A Helical Minibinder Against Thioredoxin 1

A surface that mixes nonpolar side chains with charges and exposed backbone makes conflicting demands on a binder. The nonpolar groups favor being covered, while the polar groups need new partners for any water they lose. Thioredoxin 1 from Oceanidesulfovibrio posed this problem to a 77-residue helical minibinder. Every structure and binding effect described here was computed, not measured.

Target sequence: MMQNTTTTVCQDTIEASTGTLLVGFLGTSYAMSVQAMDVEWLCRNRLEFLPVCGEPSLYSSYSVRGLPTYVLFENGKEVGRHLGRLDADALDSLLEAVFGVLKCQ

Starting binder sequence: NNSSNMSKLRIKAYVQAIKVFAEIHKELVKEGKVDDAITEAKATLFFLDSLPPEVAEELKDLRKYIEEQLEELEKQQ

Here is the predicted structure of the unmutated complex.
């Protein structure tokens, strides 16, 4: 029997959230720790960041195939994702792809 | 209360990440990877600094352990 209580609560909370949320699905390596610190810093005073470590069931629930994967939610709905390291340029590109596309037409 | 639930989730996620980072740090020390262990300890402390005071107090023993390890490792540089 699988224990899904933590996964269900986490998924329900994300999907009921309001505003812009960046969820980082992280591996358990030194490189991931450093990258997570960089992403947390990039998100400060800009958008909410939720690091997810050690929750394989939650990775499956969001079809996360590789680590790290960053998924952008707007009012509880996935609106974009980025595979691999997320630096300042990649974050800006993700946000532009999601929010700037409507403005470019 | 959605706002309260997200705040609780964020705290829980940070605490879990901190515990994972602390275990990575311990493995790096065992492997003799001093520079990496220093960097990992600093990342762990960075996330500890993001916690509300009452949660940070619950993790004070872990914080003290990481701080003492960092001090000892920096002597080896």
């Amino acid at each position: 029997m699988m224990q899904n209580t933590t996964t269900t609560v986490c998924q329900d909370t994300i999907e009921a959230s309001t505003g812009t949320l960046l969820v980082g699905f992280l591996g358990t390596s030194y490189a991931m720790s450093v990258q997570a610190m960089d992403v947390e810093w990039l998100c400060r005073n800009r958008l909410e960041f939720l690091p997810v470590c050690g929750e394989p069931s939650l990775y499956s629930s969001y079809s996360v195939r590789g680590l790290p994967t960053y998924v952008l939610f707007e009012n509880g709905k996935e609106v974009g994702r980025h595979l691999g390291r997320l630096d300042a340029d990649a974050l800006d590109s993700l946000l532009e792809a999601v929010f700037g596309v409507l403005k470019c037409q | 209360n959605n706002s309260s639930n997200m705040s609780k989730l964020r705290i829980k996620a940070y605490v879990q990440a901190i515990k994972v980072f602390a275990e990575i740090h311990k493995e790096l020390v065992k492997e003799g990877k001093v520079d990496d262990a220093i960097t990992e300890a600093k990342a762990t402390l960075f996330f500890l600094d993001s916690l509300p005071p009452e949660v940070a107090e619950e993790l004070k023993d872990l914080r003290k352990y990481i701080e003492e390890q960092l001090e000892e490792l920096e002597k080896q540089q």

The binder's first helix ran from the target's Ala16 and Thr13, across Leu50 and Pro51, to Tyr30. Its second helix lay along the target from Tyr30 to Arg44. All substitutions were made in the binder, each time in the best design so far, called the reference.

The predicted effect of R10K, Q16N and I24K on affinity was beneficial. All lay in the first helix. Lys10 kept the salt bridge to the target's Glu48 but gave up arginine's other contacts, including a salt bridge to target Glu40. Lys24 stayed beside target Ser29 and Tyr30 while leaving Thr28. Where Gln16 had only grazed the target, the shorter Asn16 formed a hydrogen bond to the backbone of its Cys53. That bond was a plausible source of the gain, although no substitution was tested alone. This design became the reference.

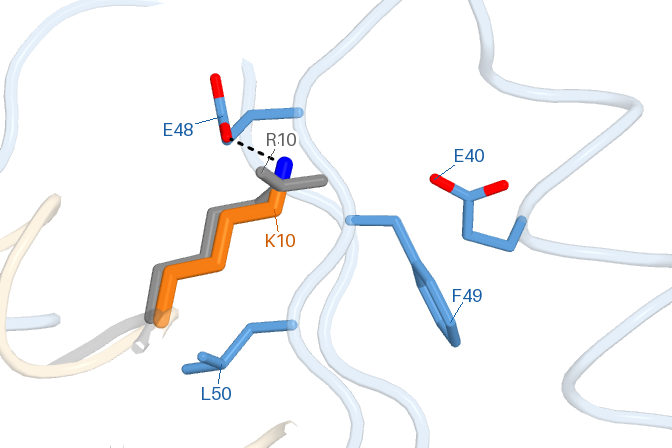
R10K near target Glu40, Glu48, Phe49 and Leu50, with the old side chain in gray, the new one in orange and target residues in blue. Dashes in these pictures mark polar contacts in a single prediction; the text follows the consensus of the predictions, so the two can differ.

The computed effect of D36E, F47Y and E57Q, judged against the reference, was neutral. In the second helix, Tyr47 added hydrogen bonds to the target's Glu40 and Ala36 backbone but lost phenylalanine's contact with Met37. Glu36 still touched target Tyr30, without aspartate's hydrogen bond, and position 57 in the third helix had no lasting contact either way. Gains and losses may have cancelled, and the reference stood.

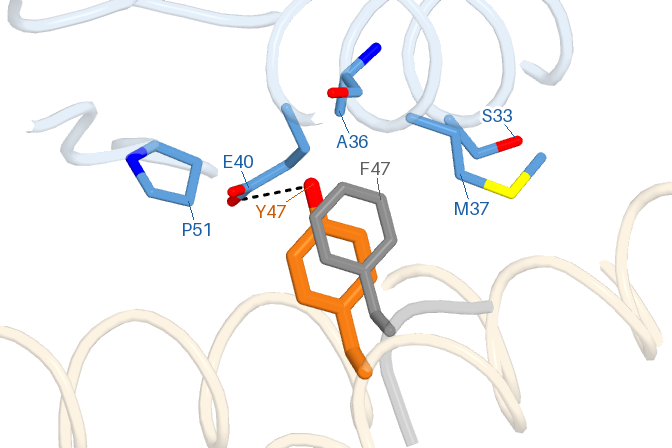
F47Y beside target Ala36, Met37 and Glu40.

For A17F with D36E, the predicted outcome was a large loss. Ala17, in the first helix, had scarcely reached the target's Cys53, whereas Phe17 pressed against its Leu26, Ser33, Ala36, Pro51 and Cys53. Glu36 nearly lost touch with target Tyr30. Since D36E had just appeared in a neutral design, the ring was the likelier cause, perhaps wedging apart surfaces that alanine allowed to meet.

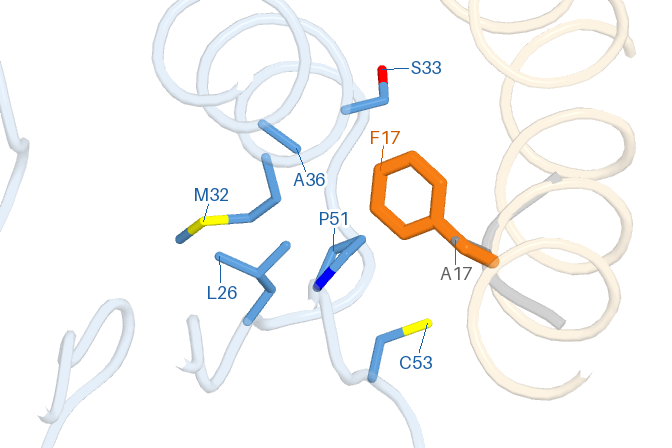
A17F among target Leu26, Ser33, Ala36, Pro51 and Cys53.

With A17L, F21W and L28E, the modelled affinity fell. Leu17 reached the target's Leu26, Pro51 and Cys53, and Trp21 exchanged target Cys53 for Ala36. Glu28 largely abandoned the contact that leucine had made with target Tyr30, and the binder's Lys24 also came away from that loop. The result again suggested little room at position 17, though the other substitutions could have contributed.

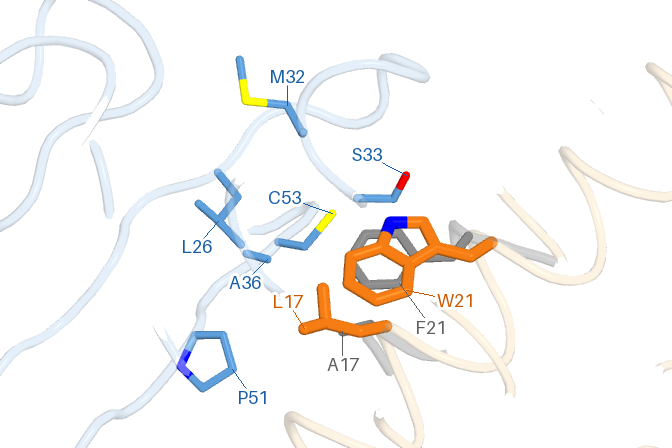
F21W and A17L near target Leu26, Ser33, Ala36, Pro51 and Cys53.

Judged against the reference, L9I and E40R conferred much weaker predicted binding. Ile9 kept the target's Thr13 and Leu50 but lost Cys10, while the binder's Asn2 and Met6 released target Ala16 and Thr13. Arg40 preserved the hydrogen bond to target Ser33 and added others to the backbone of Thr28 and Ser29, but no longer lay against Tyr30. The new bonds apparently could not repay the loosening at the start of the first helix.

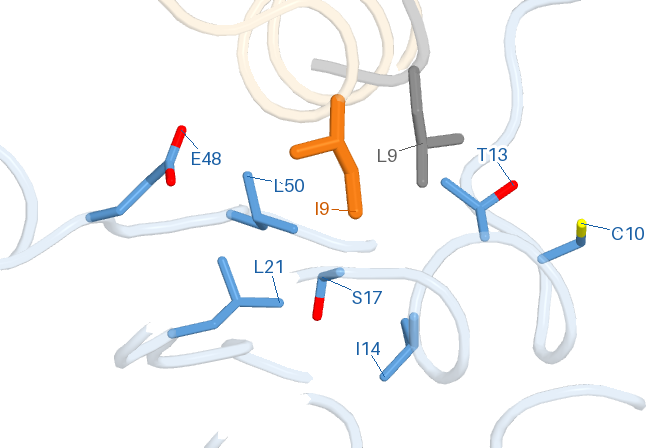
L9I near target Cys10, Thr13 and Leu50.

No effect on affinity was expected from D36E and F47Y on their own. Tyr47 again traded the target's Met37 for hydrogen bonds to Ala36 and Glu40, and Glu36 again lost the bond to target Tyr30. The match with the earlier neutral design implied that E57Q had mattered little. Neither substitution was retained.

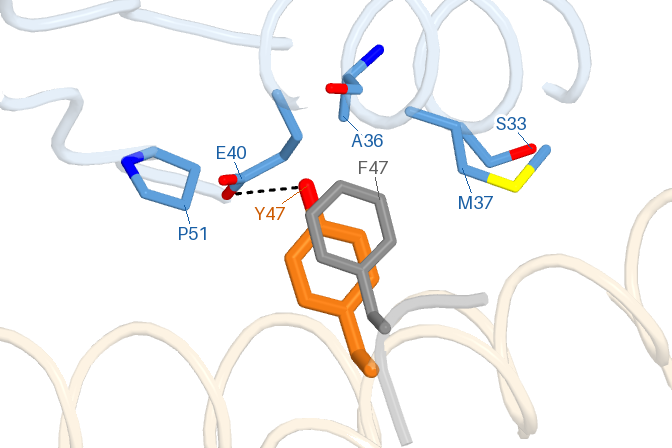
F47Y with target Ser33, Ala36, Met37, Glu40 and Pro51.

The predicted effect of D35K and A43I on binding was a large improvement. Both lay in the second helix. Ala43 had touched the target's Ser33 and Val34, and isoleucine extended that contact to Met37, plausibly filling a nonpolar gap against the target helix. The binder's Phe21 also gained target Ala36, although its Lys24 and Asp36 lost some hold on Tyr30. Position 35 made no persistent contact before or after, but reversing its charge could have helped at a distance. Both substitutions entered the reference.

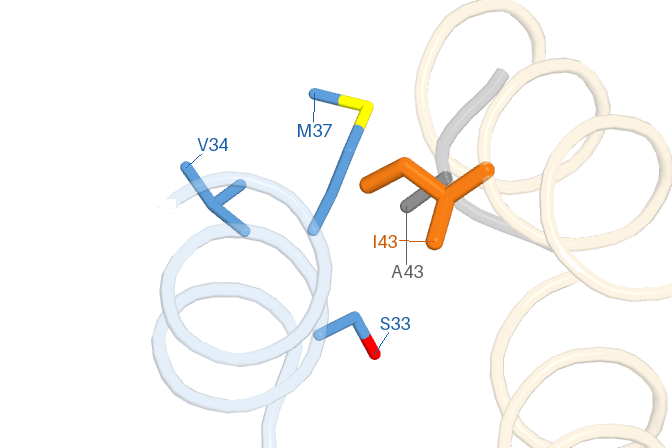
A43I against target Ser33, Val34 and Met37.

The computed outcome for M6S, L9E and F46K was a large loss. The complex could not be modelled with confidence, so the new contacts were unknown. In the reference, Met6 and Leu9 had together covered the target's Cys10, Thr13 and Leu50, while Phe46 had spanned its Met37, Glu40, Trp41 and Arg44. Polar replacements presumably removed nonpolar burial from both helices at once.

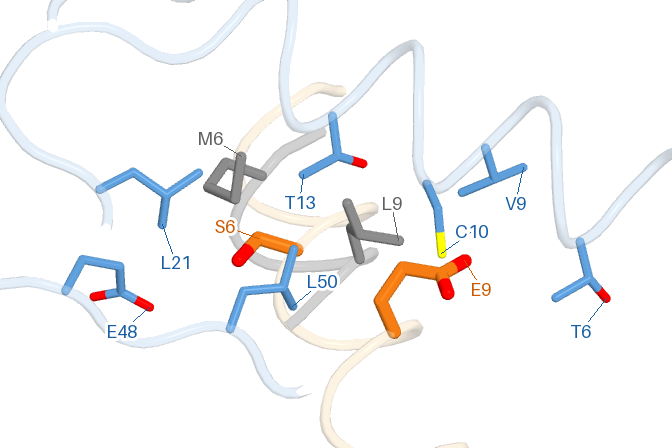
L9E and M6S near target Cys10, Thr13, Leu21 and Leu50.

With F46I and F47W, the predicted affinity stayed about where it was. Ile46 retained only the target's Met37 from phenylalanine's broad footprint, while Trp47 kept Ala36, Met37 and Glu40 and reached Pro51. The binder's Tyr14 lost its hydrogen bond to target Glu40. The larger ring may have compensated for its smaller neighbor, and the reference was unchanged.

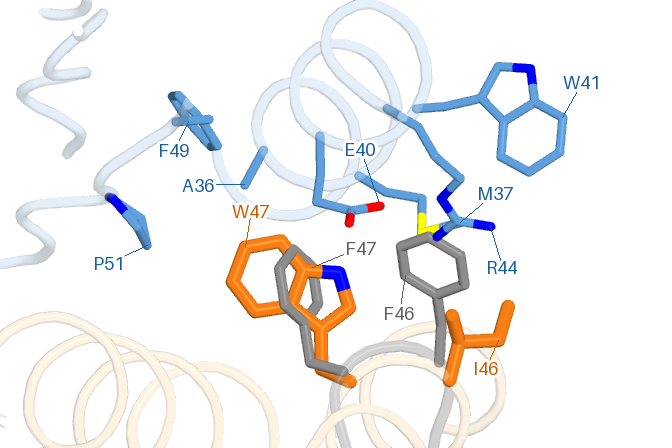
F47W and F46I near target Met37, Glu40, Trp41, Arg44 and Pro51.

Relative to the reference, V20H, L28W and I43L gave greatly diminished predicted binding. No reliable arrangement of the complex emerged. The substitutions put rings where Val20 had met the target's Thr28 and Cys53 and where Leu28 had met its Tyr30, and they moved the branch point of side chain 43. Poor fit was conceivable at any of these sites, but no contacts were available to decide.

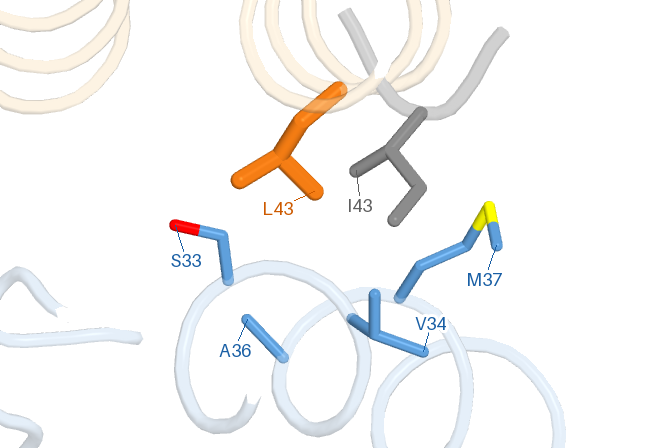
I43L beside target Ser33, Val34, Ala36 and Met37.

The expected effect of M6T, Y14N and I43Q was strongly detrimental. Thr6 left the target's Thr13, and Asn14 lost tyrosine's hydrogen bond to target Glu40 and most of its contact with Pro51. Gln43 kept isoleucine's neighbors and added hydrogen bonds to the backbone of target Ser33 and Met37. Those bonds probably did little to offset a thinner first-helix interface and the cost of burying an amide.

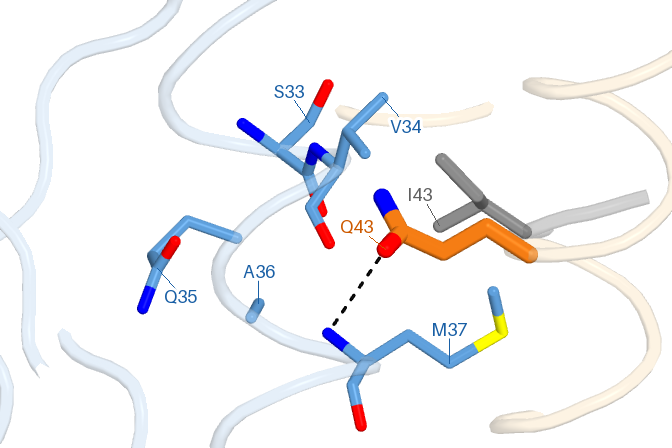
I43Q alongside target Ser33, Val34 and Met37.

The modelled effect of N2T, K10R and F21Y was a large reduction in binding. Thr2 lost asparagine's hydrogen bond to the backbone of target Ala16. Arg10 lay against the target's Glu48 and Leu50 without lysine's salt bridge, and Tyr21 lost target Ala36. The binder's Met6 and Leu9 also slipped from target Thr13 and Cys10, suggesting that these chemically modest changes had unseated the start of the helix.

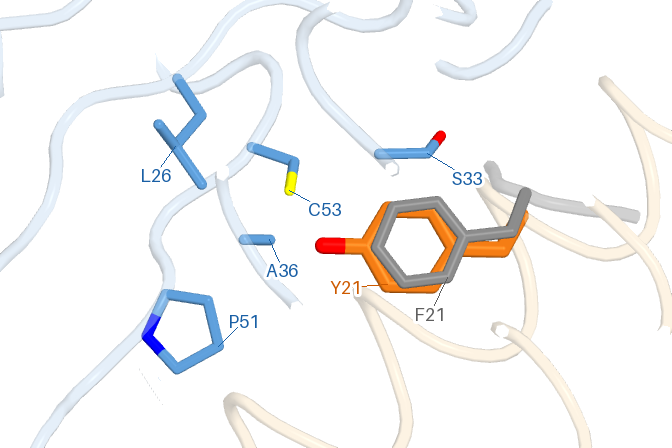
F21Y near target Ser33, Ala36 and Cys53.

For N16F, V20L and K24W, the predicted outcome against the reference was a large loss. Phe16 rested on the target's Cys53 and Gly54 but could not make asparagine's backbone hydrogen bond, and Leu20 lost target Thr28. Trp24 spread from target Ser29 over Thr28, Tyr30, Met32 and Ser33, bonding to the Thr28 backbone. The added bulk may have displaced the helix, since the binder's Ala13 and Phe21 lost target Leu50 and Cys53.

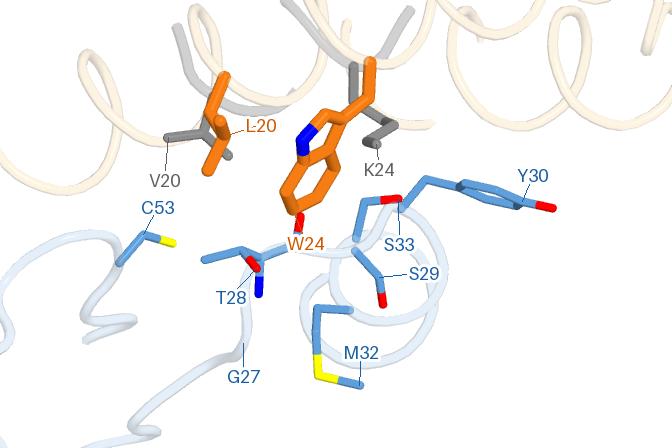
K24W and V20L around target Thr28, Ser29, Tyr30, Met32, Ser33 and Cys53.

With A13P and E40I, the computed affinity declined. Pro13 added the target's Val9, Cys10 and Thr13 to alanine's contact with Leu50, but proline lacks the backbone NH that a helix needs and may have distorted it. The binder's Met6 and Leu9 both lost their side-chain contact with target Thr13. Ile40 stayed against target Tyr30 but could not hydrogen-bond to Ser33.

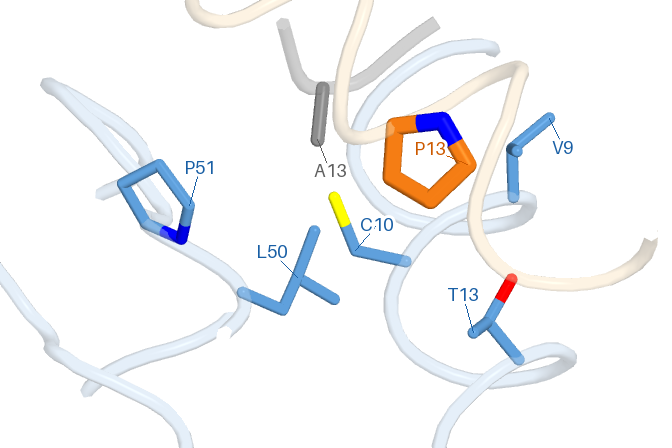
A13P among target Val9, Cys10, Thr13 and Leu50.

Judged against the reference, N16Q, K24I and I43V conferred weaker predicted binding. The first two restored starting residues, so the bond to the target's Cys53 backbone disappeared while Ile24 regained target Thr28 and Tyr30. Val43 touched the same residues as isoleucine with one carbon fewer. The result was consistent with a benefit from Asn16, from fuller packing at position 43, or from both.

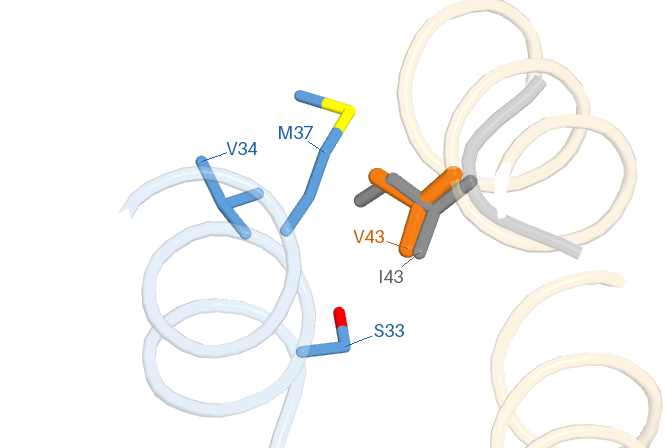
I43V against target Ser33, Val34 and Met37.

The predicted effect of M6S and E40Y on affinity was strongly detrimental. Tyr40 kept the hydrogen bond to the target's Ser33 and added bonds to the backbone of Thr28, Ser29 and Tyr30. Ser6, however, left target Thr13, and the binder's Leu9 lost target Cys10 and Leu50. As with Arg40, extra bonds to this loop accompanied a loosened first helix, which probably outweighed them.

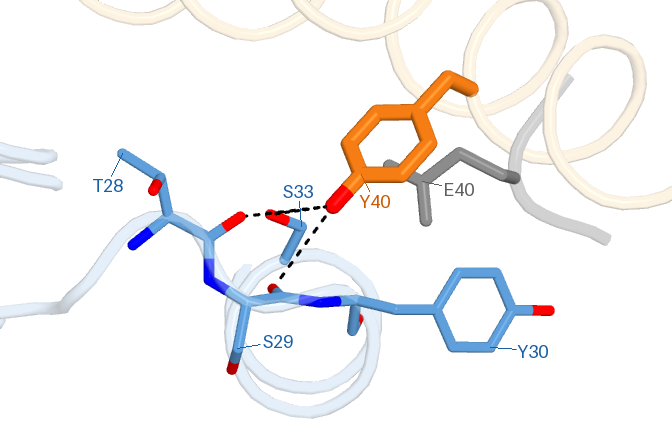
E40Y beside target Thr28, Ser29, Tyr30 and Ser33.

The computed effect of K10L, T39Y and F46L was a reduction in binding. Leu10 touched the target's Thr13 and Leu50 but could not pair with Glu48. Tyr39 extended threonine's contact with target Tyr30 to Val34 and Met37, while Leu46 kept target Met37 and Trp41 but lost Glu40 and Arg44. The binder shifted on the target and its Met6 and Leu9 lost contacts, so the missing salt bridge was only one possible cause.

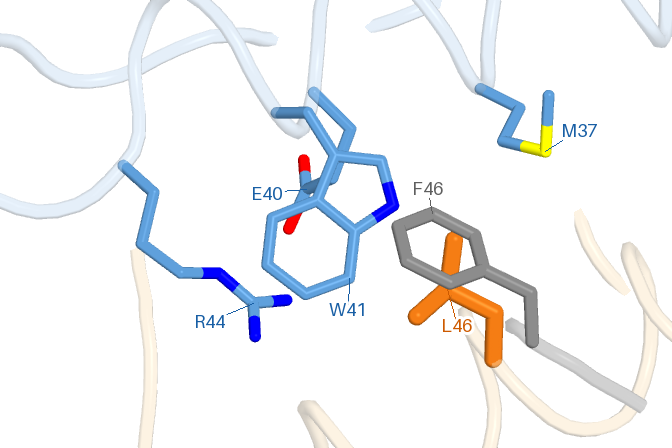
F46L near target Met37, Glu40, Trp41 and Arg44.

The predicted outcome for V20L and D36L was a wash. Leu20 kept valine's contacts with the target's Thr28 and Cys53, and Leu36 lay against target Tyr30 as aspartate had. This tolerance suggested that Phe16 or Trp24 had been the greater liability when V20L appeared earlier. The reference stood.

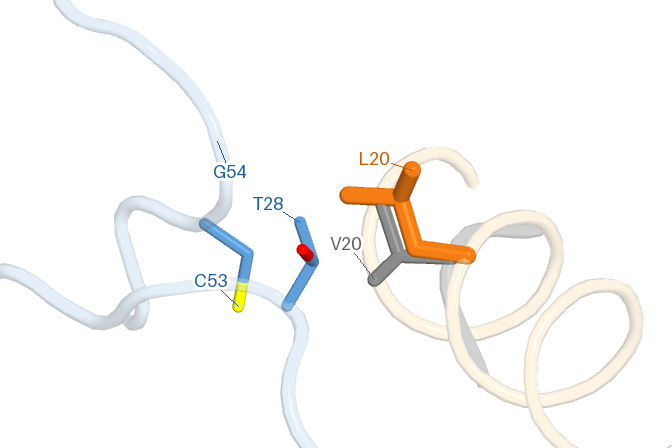
V20L near target Thr28, Cys53 and Gly54.

The best design overall carried R10K, Q16N, I24K, D35K and A43I. It was predicted to bind far better than the starting design, with a confidently modelled interface.

Final binder sequence: NNSSNMSKLKIKAYVNAIKVFAEKHKELVKEGKVKDAITEAKITLFFLDSLPPEVAEELKDLRKYIEEQLEELEKQQ

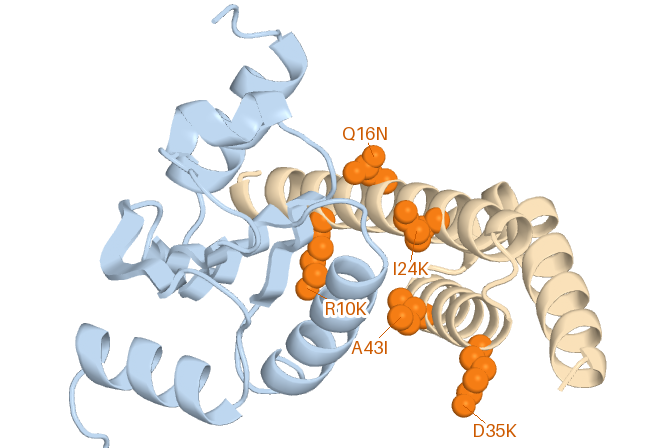
The whole final complex, with the target in pale blue, the binder in pale orange and side chains that differ from the start as orange spheres.

Because substitutions came in groups, preferences at single positions remained inferences. In the first helix, the predictions favored nonpolar Met6 and Leu9 over the target's Cys10, Thr13 and Leu50, and every design that lost these contacts with Cys10 and Thr13 fared worse. They favored aromatic Tyr14 over target Glu40 and Pro51 and Phe21 against target Ser33, Ala36 and Cys53. The preferred polar groups were Lys10 paired with target Glu48, and the short amides Asn2 and Asn16 bonded to the target backbone at Ala16 and Cys53.

In the second helix, the predictions favored isoleucine at position 43 against the target's Val34 and Met37, together with Lys35, and glutamate at position 40 bonded to target Ser33. Positions 46 and 47 suited nonpolar or aromatic side chains with some freedom of shape, and position 36 was permissive, as was position 20 toward leucine. The predictions disfavored bulk at position 17, proline at 13, large rings at 16 and 24 together, and polar replacements for the nonpolar anchors. Added contacts near the target's Thr28 and Ser29 never made up for an unseated first helix.